Designing a minibinder against holo-[acyl-carrier-protein] synthase

The target is bacterial holo-[acyl-carrier-protein] synthase, the enzyme that activates acyl carrier protein by attaching its phosphopantetheine arm. The site is a largely helical surface with adjoining loop residues.

Target sequence: MIGIDIVNNKRIERAINKYKSKFLEKIYTKSEIEYCLSKKSYIECLSARFAAKEACIKAIYQHCFIKLKMKQIEIIGKKDEGVTVKIYSKDLDLSSLEIMVSISHEKDCSVAIALITKNN

Starting binder, 94 residues: DDDDDDDDRPLFENPENRKELKKIFRELIKVLERNPAGKRLARFVRAFMKNEIATYKQGRLAIEYLRKRIEESGMSEKDKRKAQRLLDRIEDIM

Predicted structure:
Amino acid sequence: MIGIDIVNNKRIERAINKYKSKFLEKIYTKSEIEYCLSKKSYIECLSARFAAKEACIKAIYQHCFIKLKMKQIEIIGKKDEGVTVKIYSKDLDLSSLEIMVSISHEKDCSVAIALITKNN
Amino acid sequence: DDDDDDDDRPLFENPENRKELKKIFRELIKVLERNPAGKRLARFVRAFMKNEIATYKQGRLAIEYLRKRIEESGMSEKDKRKAQRLLDRIEDIM
Repeated sequence: MIGIDIVNNKRIERAINKYKSKFLEKIYTKSEIEYCLSKKSYIECLSARFAAKEACIKAIYQHCFIKLKMKQIEIIGKKDEGVTVKIYSKDLDLSSLEIMVSISHEKDCSVAIALITKNN
Repeated sequence: DDDDDDDDRPLFENPENRKELKKIFRELIKVLERNPAGKRLARFVRAFMKNEIATYKQGRLAIEYLRKRIEESGMSEKDKRKAQRLLDRIEDIM
């Protein structure tokens, strides 16, 4: 199953400027917030993770009909070194699944693709 | 607040402010680290201090986030108040 999402970086920036940590804590894990807020390009960092989380939500829903919330998906790692995904759910058995994510971004937008395969 | 973009200036650009801010940030790290519940936040503060091009806007967001995390933490009440006073001092310089 494949999920894809594209995010406008400025729309994420406006949400952050308006709602500050309320928005951050609604969408991101503490680890994601603390990682991105220390970065030069923190808006791009957060926007890329937003797109990755949405892509994962779409792929997981198509695979097993479970609709996860954004905070239940944690994106770990750097774009250039690969990212891994951690899922927090009582209802989803991930032991037989592999979830792969790829992220790309430029100044205006961030794109992510999520792929779910069976782990045999 | 569409007009706040003029806070894109680097937080650590002024040498005198930079020296004083980093001194207070290091003191904040010590308060956070002596609490098991504060060790992750100390790591975040350390990483933030190394970002020499962090802007005033980014710094204010980090401070606002830290205030919330400190209040929600399992740190002692004495250390929570001390950490919040250190954040107040940082904002006064900013």

On the target, the site combines the nonpolar Ile16, Leu24, Ile33 and Leu37 with the polar Asn17, Ser21, Ser38 and Tyr42. Glu25, Lys30 and Glu34 add charge on the helices, and Lys20, Lys39 and Lys40 lie in loops. The binder meets this surface with its second and third helices and the loop between them.

All structures and binding effects here are model predictions, and experiments might show otherwise. Each variant is built on and compared with the reference, the best design so far, initially the starting binder. Changes always refer to binder positions.

1. N51T/Y65N sharply decreases predicted affinity. In the reference, the binder's loop residue Asn51 hydrogen bonds to the backbone of target Ser38 and Lys39. Tyr65, on helix 3, lies against target Ile33, Glu34 and Leu37 and hydrogen bonds to Glu34. The variant has no reliable pose. Asparagine is probably too small to cover that patch, but either change could be responsible.

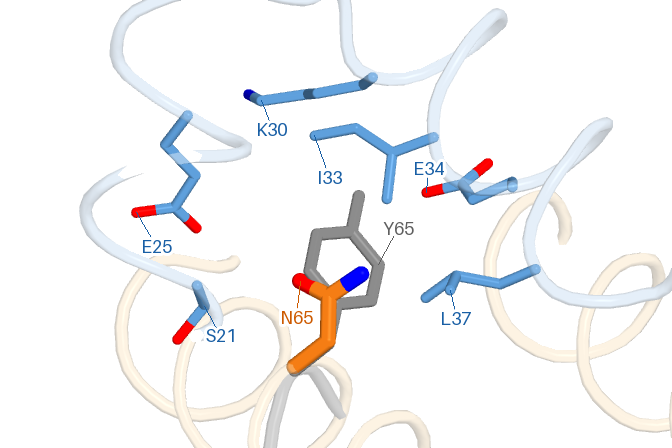
Y65N overlaid on the reference pose near target Ile33, Glu34 and Leu37, with the old side chain gray, the new one orange and target residues blue. Each close-up shows one of several predicted models, with close polar atoms joined by dashes; the text counts only contacts that most of the models share.

2. N51S/Y65R also brings a large decrease in predicted affinity, with no dependable placement of the binder. Arginine could in principle pair with target Glu34, but it lacks tyrosine's broad ring, while serine has less reach than asparagine toward the target backbone.

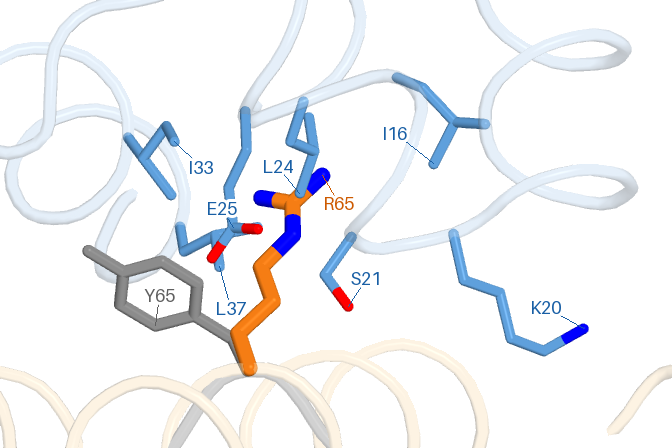
Y65R overlaid on the reference pose, with target Leu24, Glu25, Ile33 and Leu37.

3. With I53V/Q58N/Y65F, predicted affinity decreases steeply and the pose is again uncertain. The binder's Ile53 normally rests on target Lys40, while Gln58, on helix 3, hydrogen bonds to the backbone of target Leu37 and Lys39 and leans on Tyr42. Both side chains are shortened, and position 65 loses its hydroxyl. Each change is conservative, but together they may remove too much reach and hydrogen bonding.

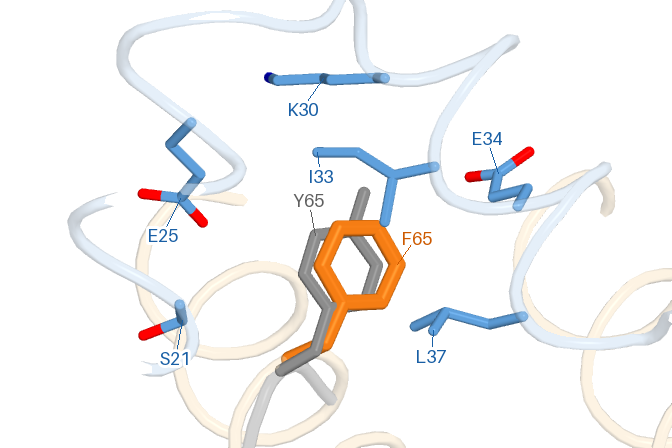
Y65F beside target Ile33, Glu34 and Leu37.

4. A62G/E64K decreases predicted affinity by a wide margin. The binder's Glu64, on helix 3, hydrogen bonds to both the side chain and backbone of target Ser21. Lysine cannot accept such bonds and simply lies against target Lys20. Position 62 only grazes target Leu37 before and after, although glycine may also loosen the helix.

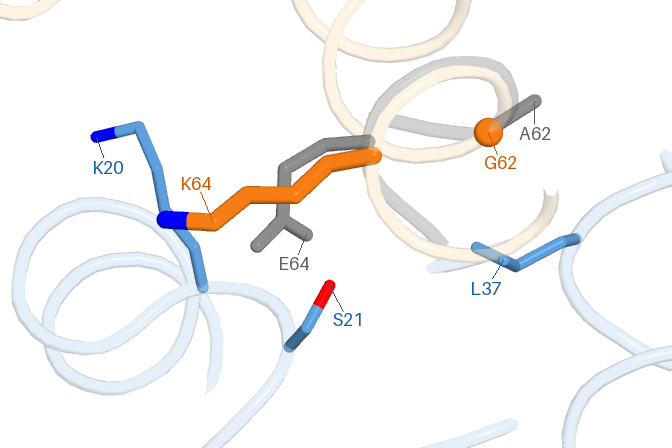
E64K and A62G with target Lys20, Ser21 and Leu37.

5. For N51F/R69I, predicted affinity decreases greatly, and no trustworthy pose emerges. Phenylalanine has no side-chain group to bond with the target backbone as Asn51 does. On helix 3, isoleucine cannot reproduce the salt bridge from binder Arg69 to target Glu34, though it removes a positive charge near target Lys30.

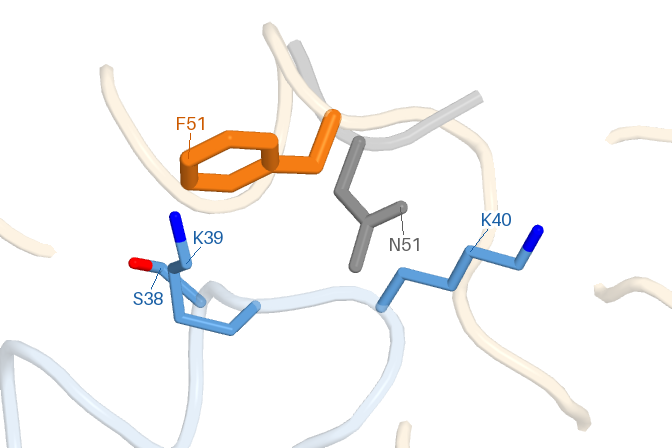
N51F overlaid on the reference pose, with target Ser38, Lys39 and Lys40.

6. A47L/F48H decreases predicted affinity. Both positions are on helix 2 and originally just brush the target. Now both press on target Ser38, His48 hydrogen bonds to the backbone of target Leu37, and binder Ile53 reaches target Lys39. However, binder Asn51 loses its bond to Lys39 and binder Tyr65 its packing on Leu37, so the new contacts seem to displace more useful ones.

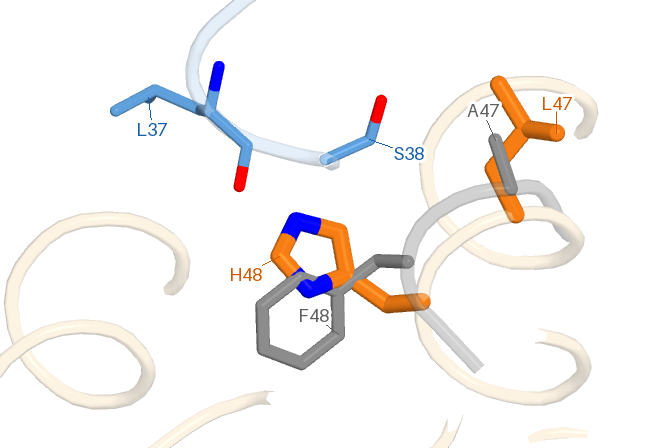
F48H and A47L beside target Leu37 and Ser38.

7. A47S/F48A likewise gives a decrease in predicted affinity. The new Ser47 hydrogen bonds to target Ser38 and Ala48 sits against it, yet binder Asn51 again lets go of the target's Lys39 backbone. Two quite different pairs share this loss, suggesting that the original residues help position the binder's loop.

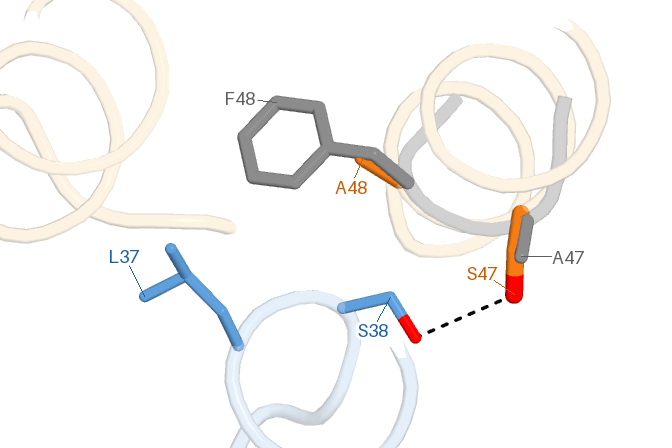
F48A and A47S beside target Leu37 and Ser38.

8. Under L41M/E64Q/Y65R, predicted affinity decreases drastically and the binder has no well-defined pose. Leu41, on helix 2, has only marginal contact with target Glu34. The likelier costs are the neutralized carboxylate facing target Ser21 and the missing ring over target Ile33 and Leu37, although neither is isolated here.

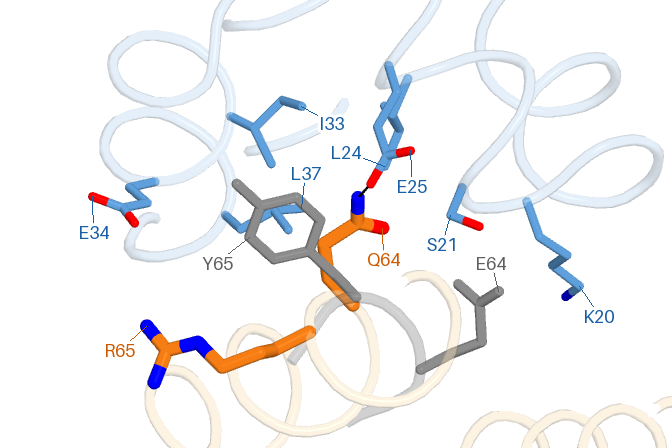
E64Q and Y65R with target Ser21, Ile33, Glu34 and Leu37.

9. K57Q/R69Q increases predicted affinity and becomes the reference. On helix 3, Lys57 only skims target Glu13, Asn17 and Tyr42, whereas Gln57 hydrogen bonds to Asn17. Gln69 gives up the salt bridge to target Glu34 and bonds to target Glu25 instead, removing its charge from beside target Lys30, though binder Arg40 now lies near that lysine. Neutral amides plausibly suit these polar surroundings because they both donate and accept hydrogen bonds. The two changes share the credit.

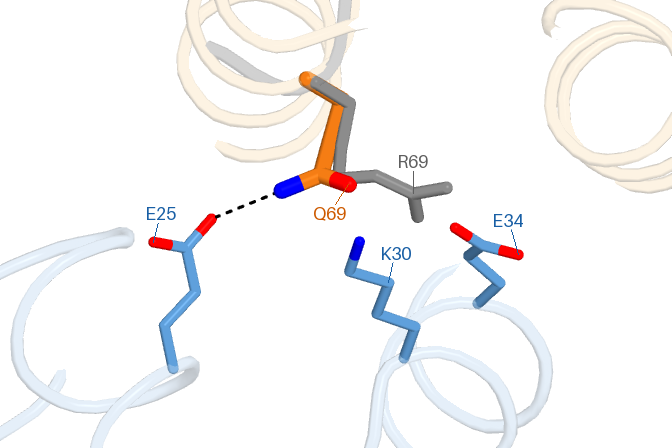
R69Q among target Glu25, Lys30 and Glu34.

10. N51K/Q58E causes a large decrease in predicted affinity. Glu58 stays against target Tyr42 but loses both backbone bonds, as expected if those depend on glutamine's amide donating to carbonyl oxygens. Lys51 does bond to the backbone of target Leu37 and Lys39, but this evidently does not compensate. Binder Ile53 also loses contact with target Lys40.

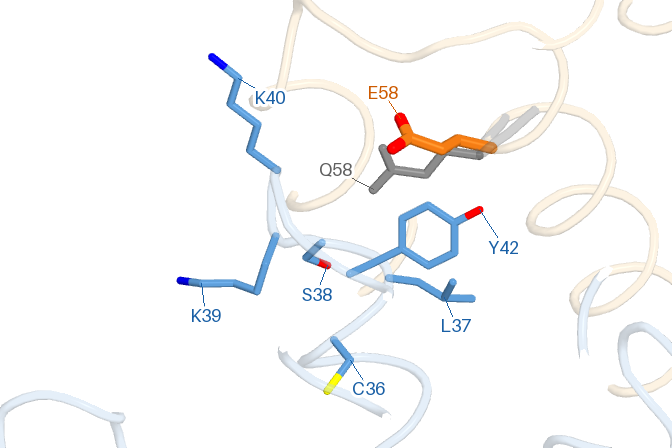
Q58E facing target Leu37, Lys39 and Tyr42.

11. With L41Q/Q58L, predicted affinity decreases. Leu58 fits against target Leu37 and Tyr42 but cannot form glutamine's backbone bonds, and Gln41 makes no lasting target contact. Binder Asn51 gains packing on target Ser38, and binder Gln69 a bond to target Lys30. Even so, nonpolar contact at position 58 appears to be an incomplete substitute for the amide.

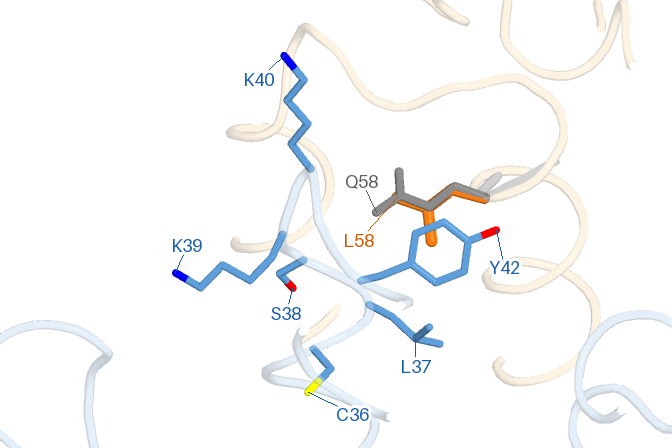
Q58L facing target Leu37, Lys39 and Tyr42.

12. R40K/F44L strongly decreases predicted affinity. On helix 2, the binder's Arg40 lies against target Lys30 and Glu34 and forms a salt bridge with the latter, while lysine here scarcely reaches the target. Phe44 covers target Glu34 and Leu37, but leucine keeps only Glu34. Binder Asn51 also loses its bond to target Lys39, though binder Leu61 gains target Tyr42. Helix 2 seems to need more than charge and hydrophobicity alone.

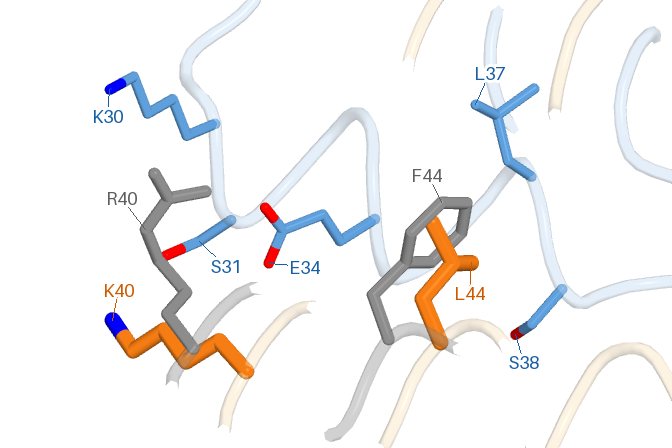
F44L and R40K near target Lys30, Glu34 and Leu37.

13. D5A/L61V brings an increase in predicted affinity and is carried forward. Leu61, on helix 3, contacts target Ile16, Lys20, Leu24 and Leu37, while valine retains just Ile16 and Leu37. Binder Gln57 now packs against target Asn17, which Ala5, in the binder's acidic tail, also lightly touches. A smaller residue may let the helix settle better, but the contacts do not clearly explain the gain.

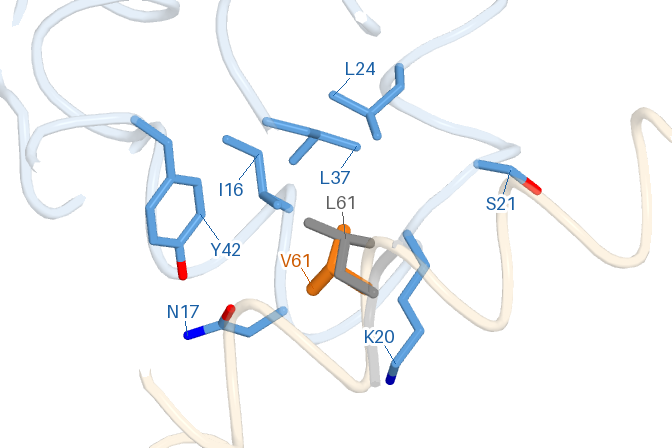
L61V among target Ile16, Lys20, Leu24 and Leu37.

14. V61I/E64D leaves predicted affinity essentially unchanged, so the reference stays. Ile61 adds target Tyr42 to valine's contacts. Asp64, though shorter than glutamate, keeps both kinds of hydrogen bond to target Ser21 and still rests on target Lys20. Both changes look tolerated, unless their effects cancel.

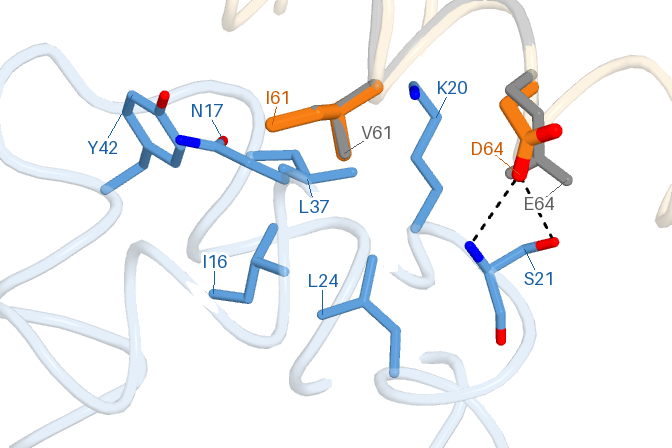
V61I and E64D with target Ile16, Lys20, Ser21, Leu37 and Tyr42.

15. For E64I/Q69I, predicted affinity decreases sharply. The isoleucines lie against target Lys20 and Lys30 respectively, and binder Phe44 picks up target Ser38, but the hydrogen bonds to target Ser21 and Glu25 disappear. Packing along lysine side chains apparently cannot make up for these polar contacts.

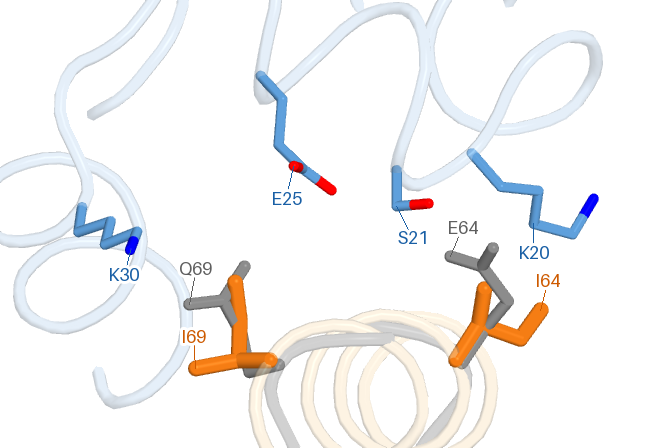
E64I and Q69I with target Lys20, Ser21, Glu25 and Lys30.

16. A47Y/N51G/Y65I produces a steep decrease in predicted affinity and no credible pose. It places a bulky ring near target Ser38, strips the binder's loop of its amide, and removes the ring and hydroxyl that engage target Glu34. Isoleucine remains hydrophobic at position 65, but the accompanying changes prevent a separate verdict on it.

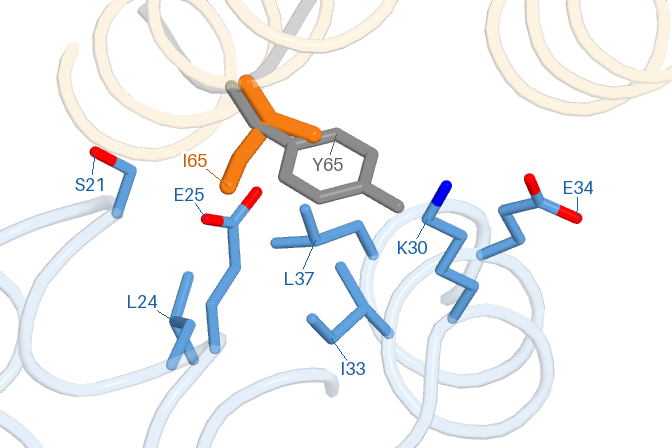
Y65I beside target Ile33, Glu34 and Leu37.

17. With F44D/E64D, predicted affinity decreases heavily, and the binder's position is unresolved. Since E64D appears tolerated in variant 14, F44D is the likelier cause. It removes the ring covering target Leu37 and would put a negative charge next to target Glu34.

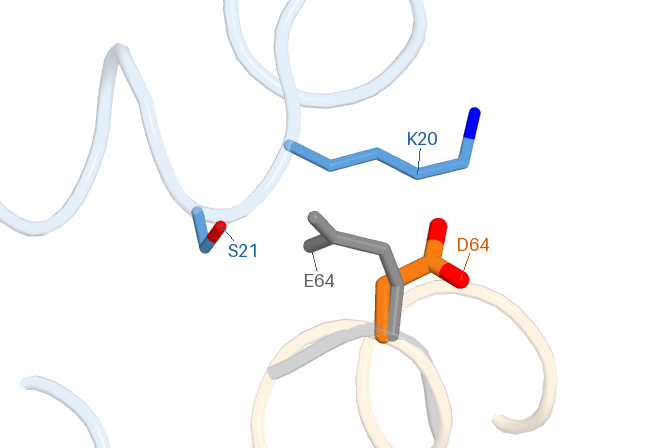
E64D overlaid on the reference pose, with target Lys20 and Ser21.

18. L41A/E64L greatly decreases predicted affinity. Leu64 keeps contact with target Lys20 but forfeits the Ser21 bonds, as lysine and isoleucine do at this position. New bonds from binder Arg40 to target Ser31 and binder Gln69 to target Lys30 do not offset the loss. Ala41 has no stable target contact, and its smaller size could also weaken the binder's own packing.

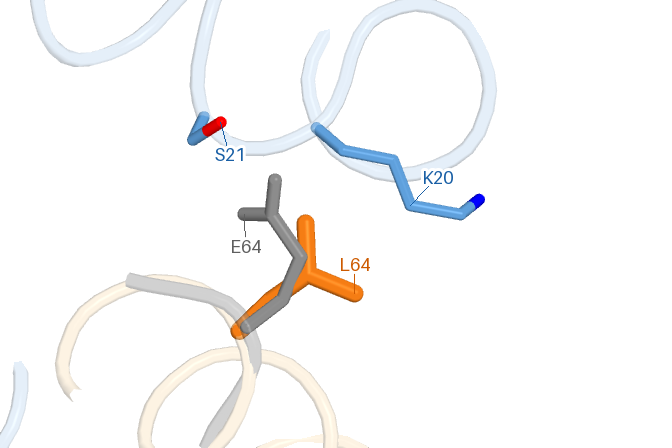
E64L beside target Lys20 and Ser21.

19. I53E/E64D/K68S increases predicted affinity and becomes the reference. Glu53 keeps isoleucine's contact with target Lys40 and adds a salt bridge to it. Asp64 preserves the bonds to target Ser21. On helix 3, Ser68 replaces lysine's salt bridge to target Glu25 with a hydrogen bond. The new charge pair in the loop is a plausible source of the gain, but no variant tests it alone.

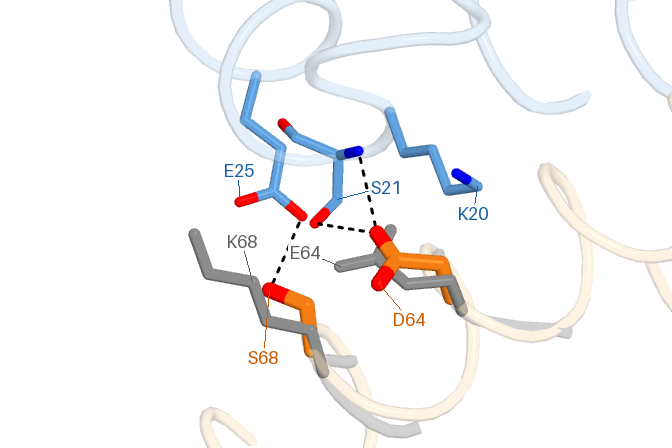
E64D and K68S with target Lys20, Ser21 and Glu25.

Variant 19 is the best design overall, combining D5A/I53E/K57Q/L61V/E64D/K68S/R69Q. Its predicted affinity is far above that of the starting binder, and its interface is modelled with confidence.

Final sequence: DDDDADDDRPLFENPENRKELKKIFRELIKVLERNPAGKRLARFVRAFMKNEEATYQQGRVAIDYLRSQIEESGMSEKDKRKAQRLLDRIEDIM

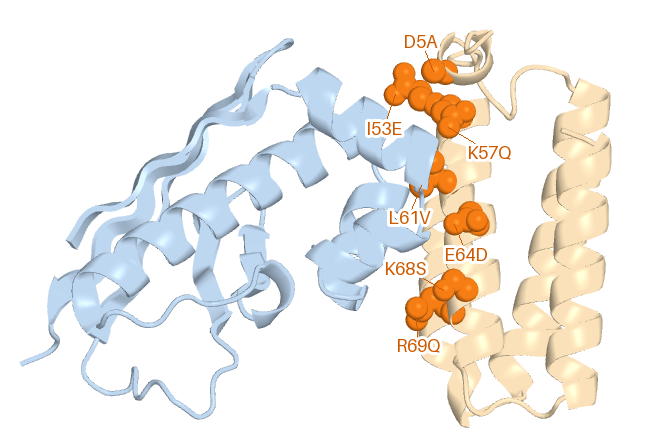
The final complex, with the target pale blue, the binder pale orange and side chains that differ from the start shown as orange spheres.

The predictions favor a compact nonpolar center ringed by well-placed hydrogen bonds. At the center, the binder's Phe44 and Tyr65 cover target Leu37 and Glu34, with Tyr65 also reaching Ile33 and bonding to Glu34. Binder Arg40 adds a salt bridge to that glutamate. Valine or isoleucine at position 61 suits target Ile16 and Leu37. Every variant replacing Tyr65 loses a reliable pose, though each carries other changes too.

Around the center, the predictions favor amides at binder positions 51 and 58, asparagine and glutamine respectively, for the target backbone from Leu37 to Lys39. They also favor a carboxylate of either length at position 64 for target Ser21. The improving combinations place glutamate at 53 against target Lys40, glutamine at 57 against target Asn17, and serine at 68 and glutamine at 69 against target Glu25, although their individual contributions remain unknown.

The changes to avoid, on these predictions, are nonpolar residues at binder positions 58, 64 and 69, lysine at 64, and acidic residues at 44 or 58. Remodelling positions 47 and 48 is also disfavored, since the contacts it adds at target Ser38 come with the loss of a backbone hydrogen bond from the binder's loop.